The target is a DUF4404 domain-containing protein from unclassified Lentisphaerota, possibly a single domain of it: MPSRTIQELSEKIKNARIGKVEKDELVKLISSLKTELEGLSATNKEHAESIANFAEASAHEAVKKEQNPELREISIKGLTTSVEDFEALHPSLVKIVNRISVMLSNIGI

The starting binder is a nanobody, numbered sequentially rather than by an antibody scheme: EVQLQASGGGFVQPGGSLRLSCAASGYTSSIYFIGWFRQAPGKEREFVSAIFGGSTPITYYADSVKGRFTISRDNSKNTVYLQMNSLRAEDTATYYCAPVQFSFSGYFTSKYDYWGQGTQVTVSS

In silico complex, binder last:
Amino acid sequence: MPSRTIQELSEKIKNARIGKVEKDELVKLISSLKTELEGLSATNKEHAESIANFAEASAHEAVKKEQNPELREISIKGLTTSVEDFEALHPSLVKIVNRISVMLSNIGI
Amino acid sequence: EVQLQASGGGFVQPGGSLRLSCAASGYTSSIYFIGWFRQAPGKEREFVSAIFGGSTPITYYADSVKGRFTISRDNSKNTVYLQMNSLRAEDTATYYCAPVQFSFSGYFTSKYDYWGQGTQVTVSS
Repeated sequence: MPSRTIQELSEKIKNARIGKVEKDELVKLISSLKTELEGLSATNKEHAESIANFAEASAHEAVKKEQNPELREISIKGLTTSVEDFEALHPSLVKIVNRISVMLSNIGI
Repeated sequence: EVQLQASGGGFVQPGGSLRLSCAASGYTSSIYFIGWFRQAPGKEREFVSAIFGGSTPITYYADSVKGRFTISRDNSKNTVYLQMNSLRAEDTATYYCAPVQFSFSGYFTSKYDYWGQGTQVTVSS
């Protein structure tokens, strides 16, 4: 259910304490992530669910009032490494995930 | 659908070592999100360790095993390993491997309700 998870992530970002420009860009990147995950084949469905899970976990930790820095770091790194094997066939997916990860890394600073 | 088989358990004295194996059949992408769990008699199943990501994998450990256990992966054999050193009586349990997901509470959980047979580790003098 990657598209449901991504939808919930978009709503969490809307409520985050970040600037409007960053919020708007992140919402657009999350929408693009949804599109890319929906375009993956049936044999990649399990992997797409894992990508969505890490995206949601990393966003949840990044926007929490009382963050756990270790869990935020591991979940963001988990997100970026989850797409490493897609570079050859789905470079757009990898690019989108990396941009999301950078933005999420900066929220708690 | 990935099938995971845990093996390598046995009897060992306190302070000893064992290496567990989690062999996957089917699609290889599933070994990129694998964790070890254990259950002692009369206790709830608990998370032990996870390995995830592609060629640059990330590892994570429960506090009770940090510094003693090492998780690793050999993609050419579709196998994840758990090297257990400095074993203690409280490590006695049936060990299971399973695909994992990240929970909102910061814990790793099994992705599926299904569990294989597991492998028994017994640490006793």

The site is mostly helical, spanning target Glu46 to His60 and Leu71 to Val83, followed by a loop of Glu84, Asp85 and Phe86. In the binder's CDR3, Phe102 lies against target Phe54, Ala57, Leu71, Ile74 and Ser75, while CDR1 and CDR2 reach the acidic loop. All structures and binding effects here are predictions from computer-built interfaces, not measurements. Each design is compared with the baseline, the best design so far.

The first design changes glycine 53 to leucine, threonine 56 to serine and phenylalanine 102 to leucine. It is predicted to weaken binding greatly, so the baseline stays. Binder Gly53 sits close to target Thr81 and Ser82, where a leucine may not fit, and Leu102 offers the hydrophobic patch less surface than a ring. No reliable pose emerges to separate these possibilities.

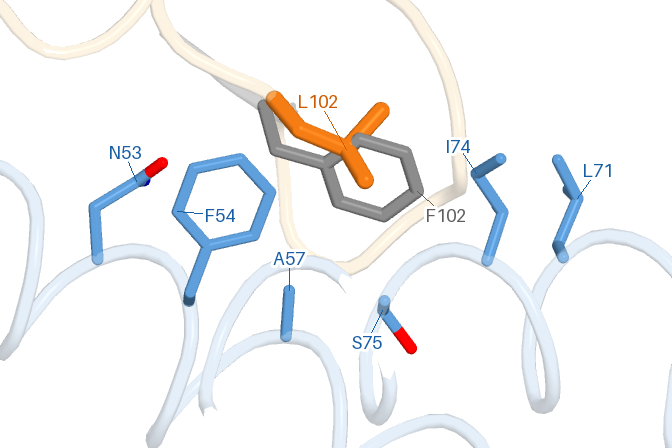
Phenylalanine 102 to leucine is overlaid on the earlier pose near target Phe54, Ala57 and Ile74, with the old side chain gray, the new one orange and target residues blue. These views use one predicted model apiece and draw its polar contacts as dashes; the discussion ignores those that don't recur across predictions.

Next come phenylalanine 52 to histidine, glycine 54 to tyrosine and isoleucine 58 to threonine. The modelled interaction gets stronger, and all three are carried forward. Binder His52 keeps a ring against target Phe54 and Gly78, trades Ile74 for Thr81 and Ser82, and hydrogen-bonds to Ser82. Binder Thr58 bonds to target Thr81, and binder Tyr54 meets target His47, although binder Tyr32 lets go of target Asp85. Polar side chains plausibly suit this hydroxyl-bearing stretch of helix.

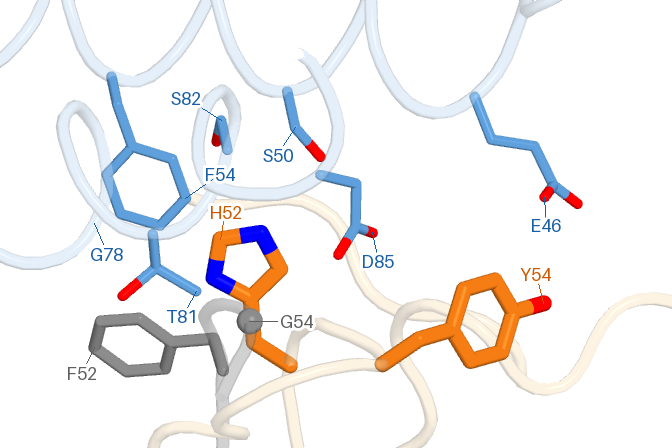
Phenylalanine 52 to histidine and glycine 54 to tyrosine are shown with target Phe54, Gly78, Thr81 and Ser82.

Changing histidine 52 to phenylalanine, tyrosine 54 to glycine and glutamine 101 to glutamate is expected to hurt, and the baseline holds. The pose shifts, and the hydrogen bonds from binder His52 and Thr58 to target Ser82 and Thr81 disappear. A phenyl ring can pack here but has no nitrogen to bond with. Binder Glu101 only grazes target Asn53.

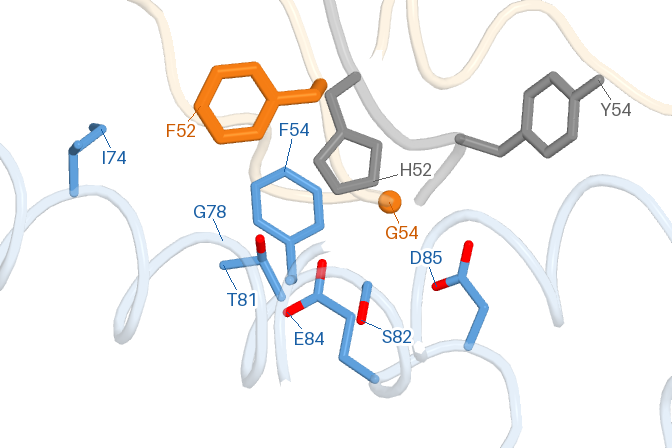
Histidine 52 to phenylalanine and tyrosine 54 to glycine are shown with target Phe54, Thr81, Ser82 and Asp85.

Valine 100 to proline with glutamine 101 to arginine is predicted to improve binding, and this becomes the baseline. Binder position 100 has no lasting target contact before or after, and Arg101 just brushes target Asn53. Elsewhere, binder Tyr54 leaves target His47, while binder Tyr32 leaves target Glu46 to rest on Ser82 and hydrogen-bond to Asp85 and the Thr81 backbone. The benefit may be indirect: proline restricts loop motion, and arginine brings positive charge toward an acidic site.

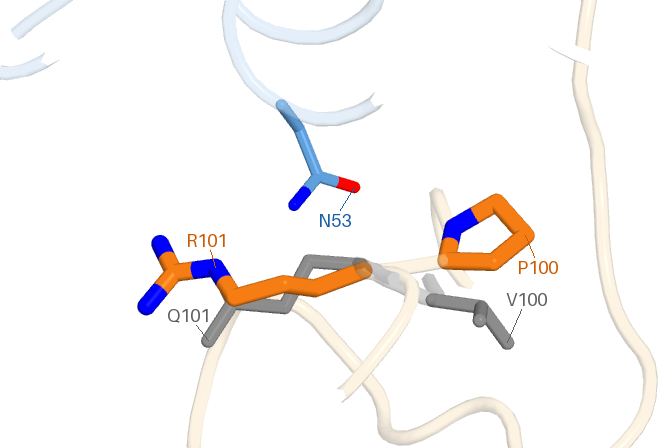
Valine 100 to proline and glutamine 101 to arginine are shown with target Asn53.

With tyrosine 32 to isoleucine and threonine 58 to leucine, the modelled interaction gets weaker, and neither is kept. Binder Ile32 still touches target His47 and Ser82 but loses the tyrosine's hydrogen bonds and its packing against Asp85 and Phe86. Binder Leu58 replaces a hydrogen bond to target Thr81 with nonpolar contact. A new salt bridge from binder Arg101 to target Glu56 apparently cannot compensate.

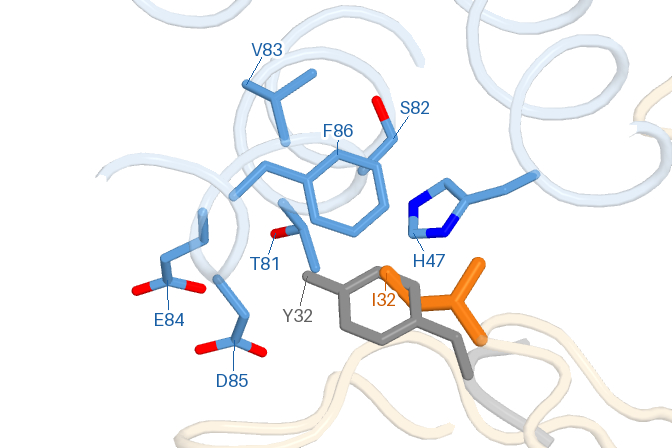
Tyrosine 32 to isoleucine is shown with target His47, Ser82, Asp85 and Phe86.

Phenylalanine 33 to histidine with phenylalanine 104 to serine is expected to hurt badly and is dropped. In the baseline, binder Phe33 leans on target Phe54, and binder Phe104 covers target Glu56, Ala57 and His60. The variant cannot be placed with confidence, so lost hydrophobic surface is only a likely explanation.

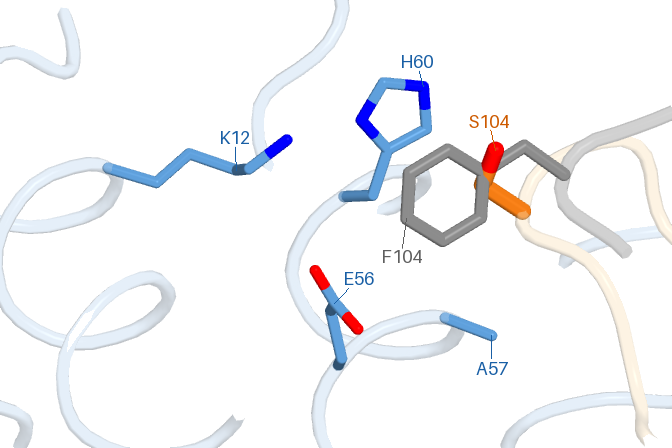
Phenylalanine 104 to serine is overlaid on the earlier pose near target Glu56, Ala57 and His60.

Another design takes phenylalanine 102 to tyrosine and tyrosine 112 to alanine. It is predicted to impair binding severely, leaving the baseline unchanged. Binder Tyr102 would push a hydroxyl into a largely nonpolar patch, and Ala112 cannot keep the tyrosine's hydrogen bond to target Glu46. Either could matter, but there is no dependable pose to check.

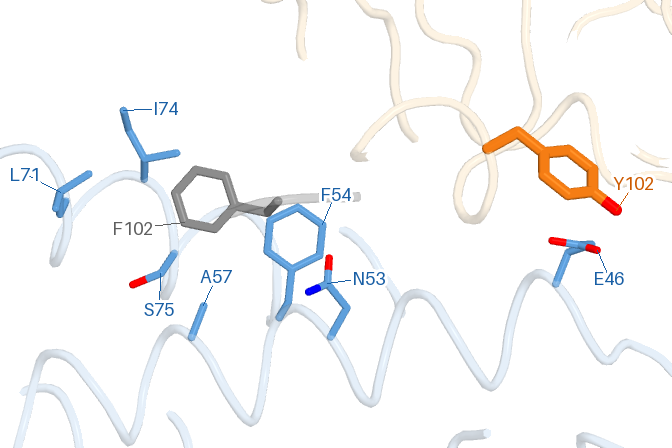
Phenylalanine 102 to tyrosine is overlaid on the earlier pose near target Phe54, Ala57 and Ile74.

After arginine 101 to glutamate and glycine 106 to aspartate, the modelled interaction gets much weaker, and both are discarded. The contacts explain little: binder Glu101 rests on target Asn53, position 106 loses a glancing contact with target Leu71, and binder Tyr32 slips off target Phe86. Repulsion is a reasonable inference, since both mutations add negative charge near an acidic surface.

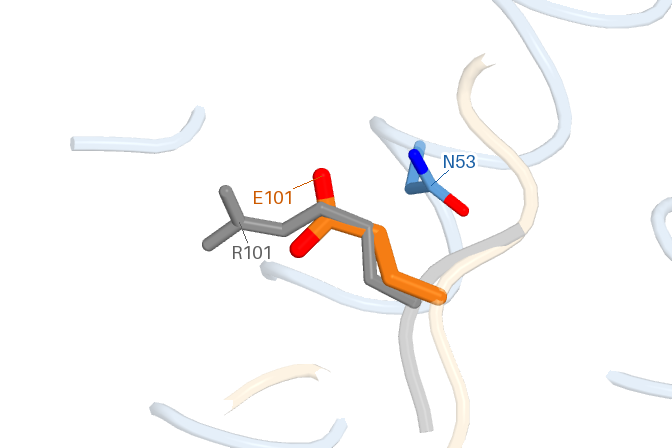
Arginine 101 to glutamate is shown with target Asn53.

Serine 30 to asparagine, tyrosine 54 to arginine and arginine 101 to glycine together are predicted to weaken binding sharply and are not kept. No trustworthy pose results, and the old contacts give few clues. Binder Ser30 has no stable partner, Tyr54 bonds to target Asp85 through its backbone, and Arg101 makes only light contact.

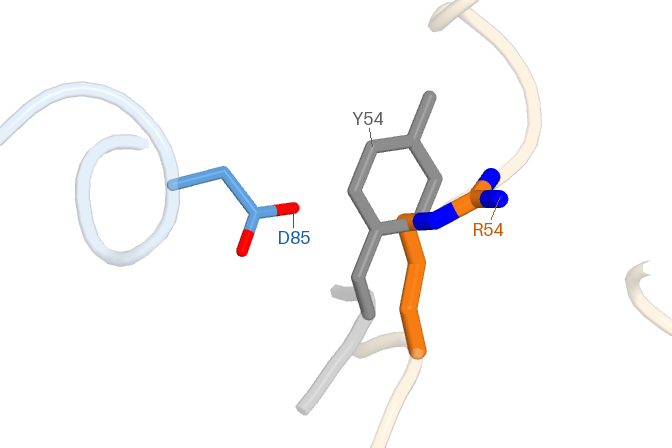
Tyrosine 54 to arginine is shown with target Asp85.

The next design combines histidine 52 to phenylalanine, glycine 53 to valine and serine 55 to alanine. It is expected to hurt greatly, so the baseline stands. Its placement is uncertain, but binder Ala55 lacks the hydroxyl that bonds to target Asp85. Binder Val53, like the earlier leucine, may also crowd target Thr81.

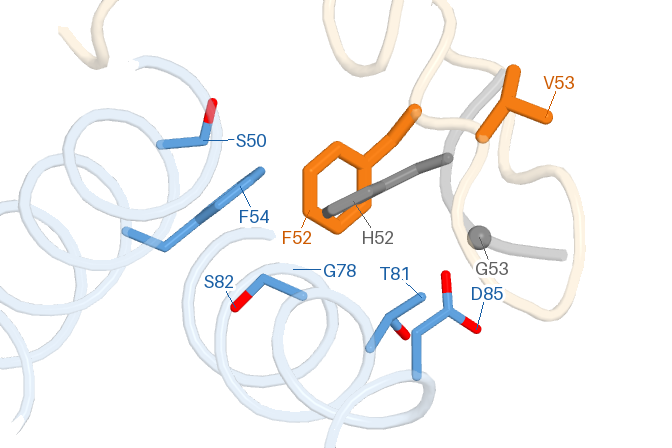
Histidine 52 to phenylalanine and glycine 53 to valine are shown with target Phe54, Thr81, Ser82 and Asp85.

Threonine 56 to valine with phenylalanine 102 to leucine leaves predicted binding about the same, and the baseline is retained. Binder Val56 gives up a hydrogen bond to target Glu84. Binder Leu102 preserves the backbone bond to target Asn53, covers the same patch as the ring and also reaches target Leu71. Leucine therefore seems tolerable here, which casts suspicion on binder Leu53 in the first design, although that had a different baseline.

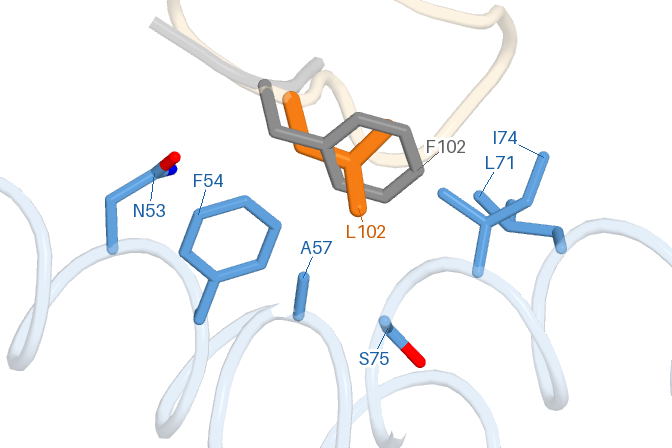
Phenylalanine 102 to leucine is shown with target Asn53, Phe54, Leu71 and Ile74.

Histidine 52 to phenylalanine and tyrosine 54 to glycine now return without a third mutation. The pair is predicted to impair binding heavily and is set aside. Binder Phe52 holds only target Phe54, losing Gly78, Thr81 and Ser82. Binder Phe33 gains packing, but Tyr32 loses its hold on target Thr81, Ser82 and Phe86, suggesting that these CDR2 residues also help seat CDR1.

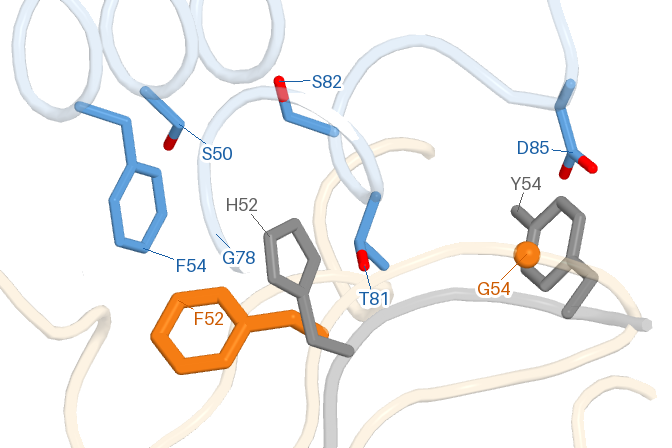
Histidine 52 to phenylalanine and tyrosine 54 to glycine are shown with target Phe54, Gly78, Thr81 and Ser82.

Phenylalanine 104 to histidine with tyrosine 107 to serine is predicted to strengthen binding, and both enter the baseline. Binder His104 leaves target Ala57 but still lies against Glu56 and His60, now hydrogen-bonding to both. A polar ring seems a good match for these polar neighbors. Binder position 107 has no persistent contact either way, though an indirect contribution remains possible.

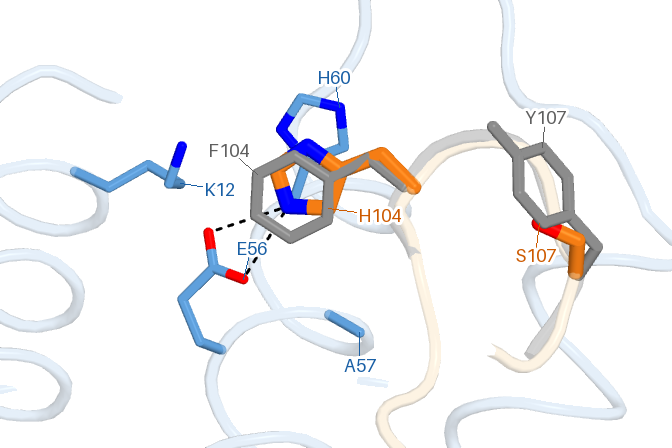
Phenylalanine 104 to histidine and tyrosine 107 to serine are shown with target Glu56, Ala57 and His60.

With histidine 52 to phenylalanine and histidine 104 to phenylalanine, the modelled interaction gets far weaker, so both histidines stay. No convincing pose forms. Binder Phe104 cannot hydrogen-bond to target Glu56 or His60, but earlier baselines accommodate it, so Phe52 probably shares in the loss.

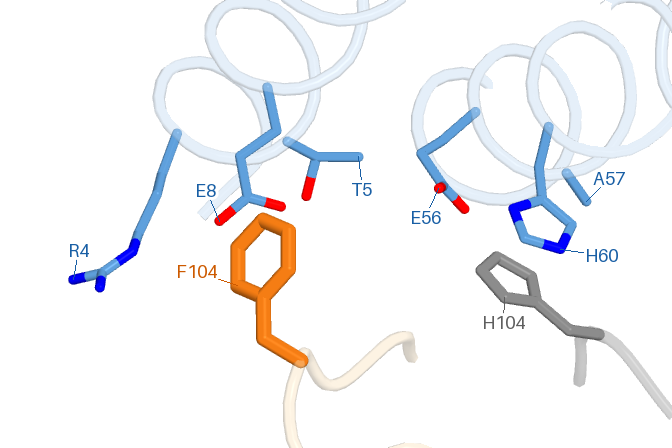
Histidine 104 to phenylalanine is overlaid on the earlier pose near target Glu56, Ala57 and His60.

Tyrosine 32 to leucine with phenylalanine 108 to isoleucine is expected to hurt substantially and is not adopted. Binder Leu32 lacks the hydroxyl and reach that link tyrosine to target Thr81 and Asp85. Binder Phe108 only skims target Phe54 but might support its own loop. With the pose unresolved, neither mutation can be singled out.

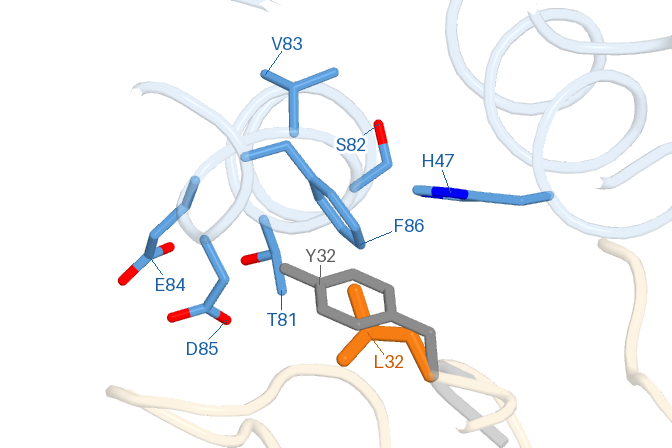
Tyrosine 32 to leucine is overlaid on the earlier pose near target His47, Thr81, Asp85 and Phe86.

Changing histidine 52 to serine and phenylalanine 102 to tyrosine is predicted to weaken binding drastically, and the baseline remains. Binder Ser52 is probably too small to span target Phe54, Gly78, Thr81 and Ser82, while binder Tyr102 again risks burying a hydroxyl. Both ideas are inferences, as the variant has no reliable placement.

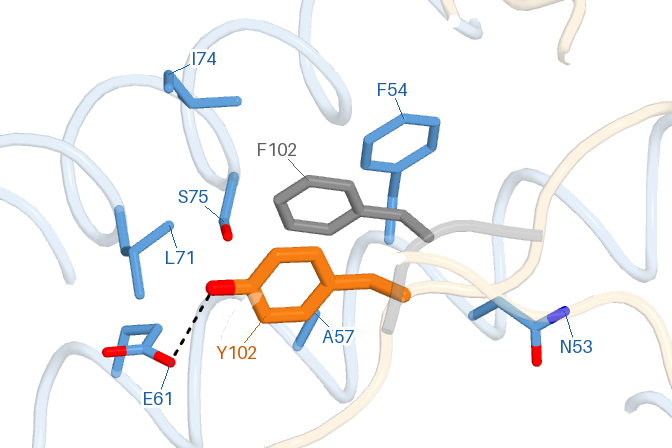
Phenylalanine 102 to tyrosine is shown with target Phe54, Ala57, Ile74 and Ser75.

Tyrosine 32 to phenylalanine with serine 55 to threonine is predicted to impair binding, and neither is retained. Binder Phe32 keeps target His47 and Ser82 but loses Thr81, Asp85 and Phe86, suggesting that the hydroxyl anchors the ring. Binder Thr55 still bonds to target Asp85, though no longer through its backbone. A regained bond from binder His52 to target Ser82 seems insufficient to offset this.

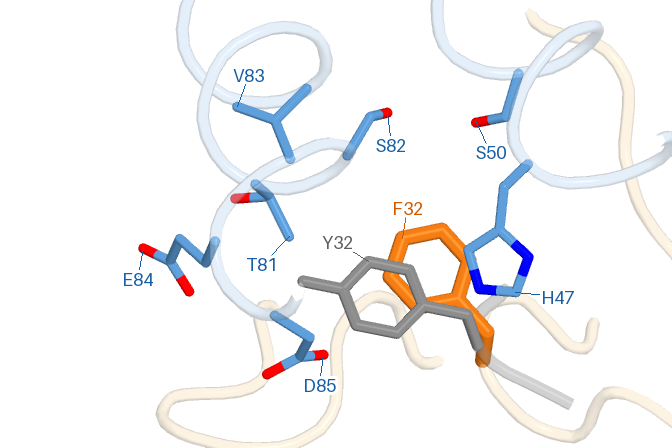
Tyrosine 32 to phenylalanine is shown with target His47, Thr81, Ser82 and Asp85.

Following phenylalanine 33 to methionine and threonine 56 to tyrosine, the modelled interaction gets weaker, and the baseline holds. Binder Met33 still meets target Phe54, perhaps less snugly than a ring, and binder Tyr56 loses the threonine's hydrogen bond to target Glu84. Valine also gives up that bond without an evident cost, so its loss is unlikely to be the whole explanation.

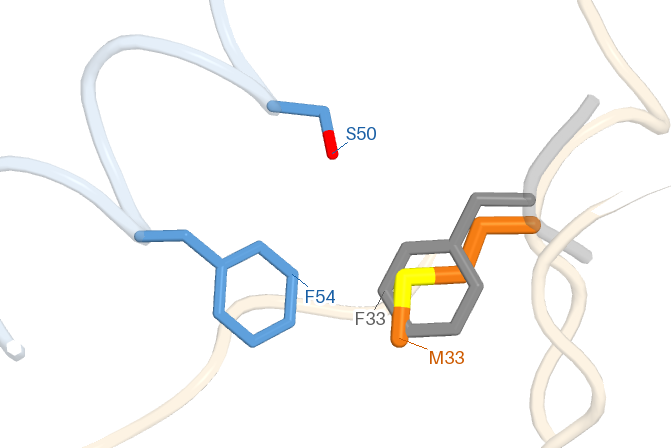
Phenylalanine 33 to methionine is shown with target Ser50 and Phe54.

Tyrosine 32 to serine with serine 55 to phenylalanine is expected to hurt severely and is dropped. Binder Ser32 hardly reaches target His47, and binder Phe55 finds no steady partner, so both positions release target Asp85. Binder His104 also loses its hydrogen bond to target His60. Swapping large and small side chains appears to undo the fit around the acidic loop.

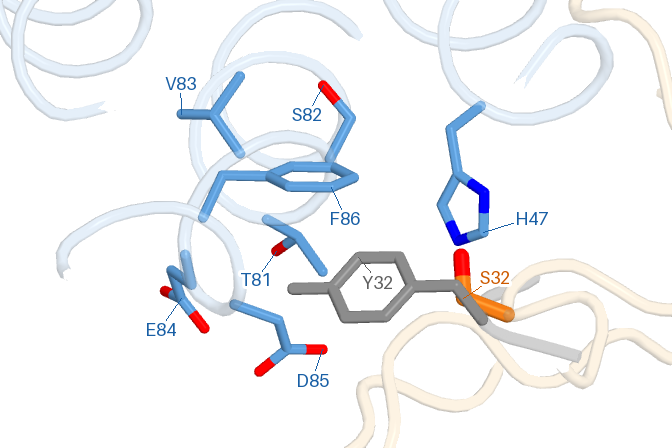
Tyrosine 32 to serine is shown with target His47, Ser82, Asp85 and Phe86.

The best design overall carries phenylalanine 52 to histidine, glycine 54 to tyrosine, isoleucine 58 to threonine, valine 100 to proline, glutamine 101 to arginine, phenylalanine 104 to histidine and tyrosine 107 to serine. It is predicted to bind far more strongly than the starting nanobody, and its interface is modelled with confidence.

Its sequence is: EVQLQASGGGFVQPGGSLRLSCAASGYTSSIYFIGWFRQAPGKEREFVSAIHGYSTPTTYYADSVKGRFTISRDNSKNTVYLQMNSLRAEDTATYYCAPPRFSHSGSFTSKYDYWGQGTQVTVSS

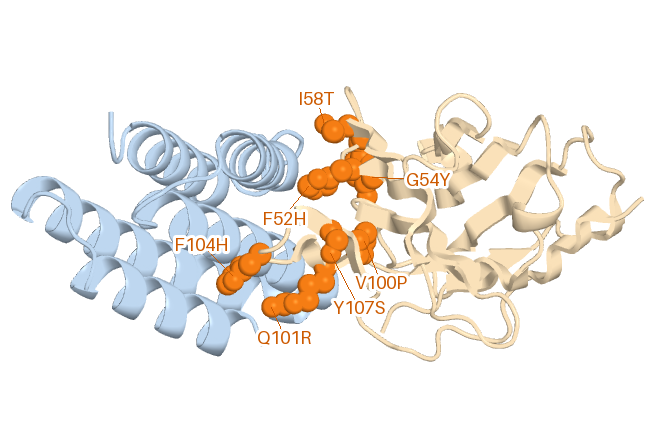
The whole final complex is shown with the target pale blue, the binder pale orange and the side chains that differ from the start as orange spheres.

For this target, the predictions favor a hydrophobic center surrounded by hydrogen bonds, though mutations always come in groups and individual roles are inferred. At the center, binder Phe33 and a nonpolar residue at 102, phenylalanine or leucine, cover the patch around target Phe54. On either side, polar rings are preferred: binder His52 against target Thr81 and Ser82, and binder His104 against target Glu56 and His60. Target Asp85 is best served by binder Tyr32, with both ring and hydroxyl, together with a small Ser55 and the backbone of Tyr54.

Positive charge also appears to suit the site: binder Lys111 forms salt bridges with target Glu46 and Glu49, and binder Arg101 is favored alongside Pro100. In the binder, the predictions argue against added acidic residues in CDR3, bulk in place of Gly53, phenylalanine at 52, tyrosine at 102, and replacements that remove the hydrogen bonds of Tyr32.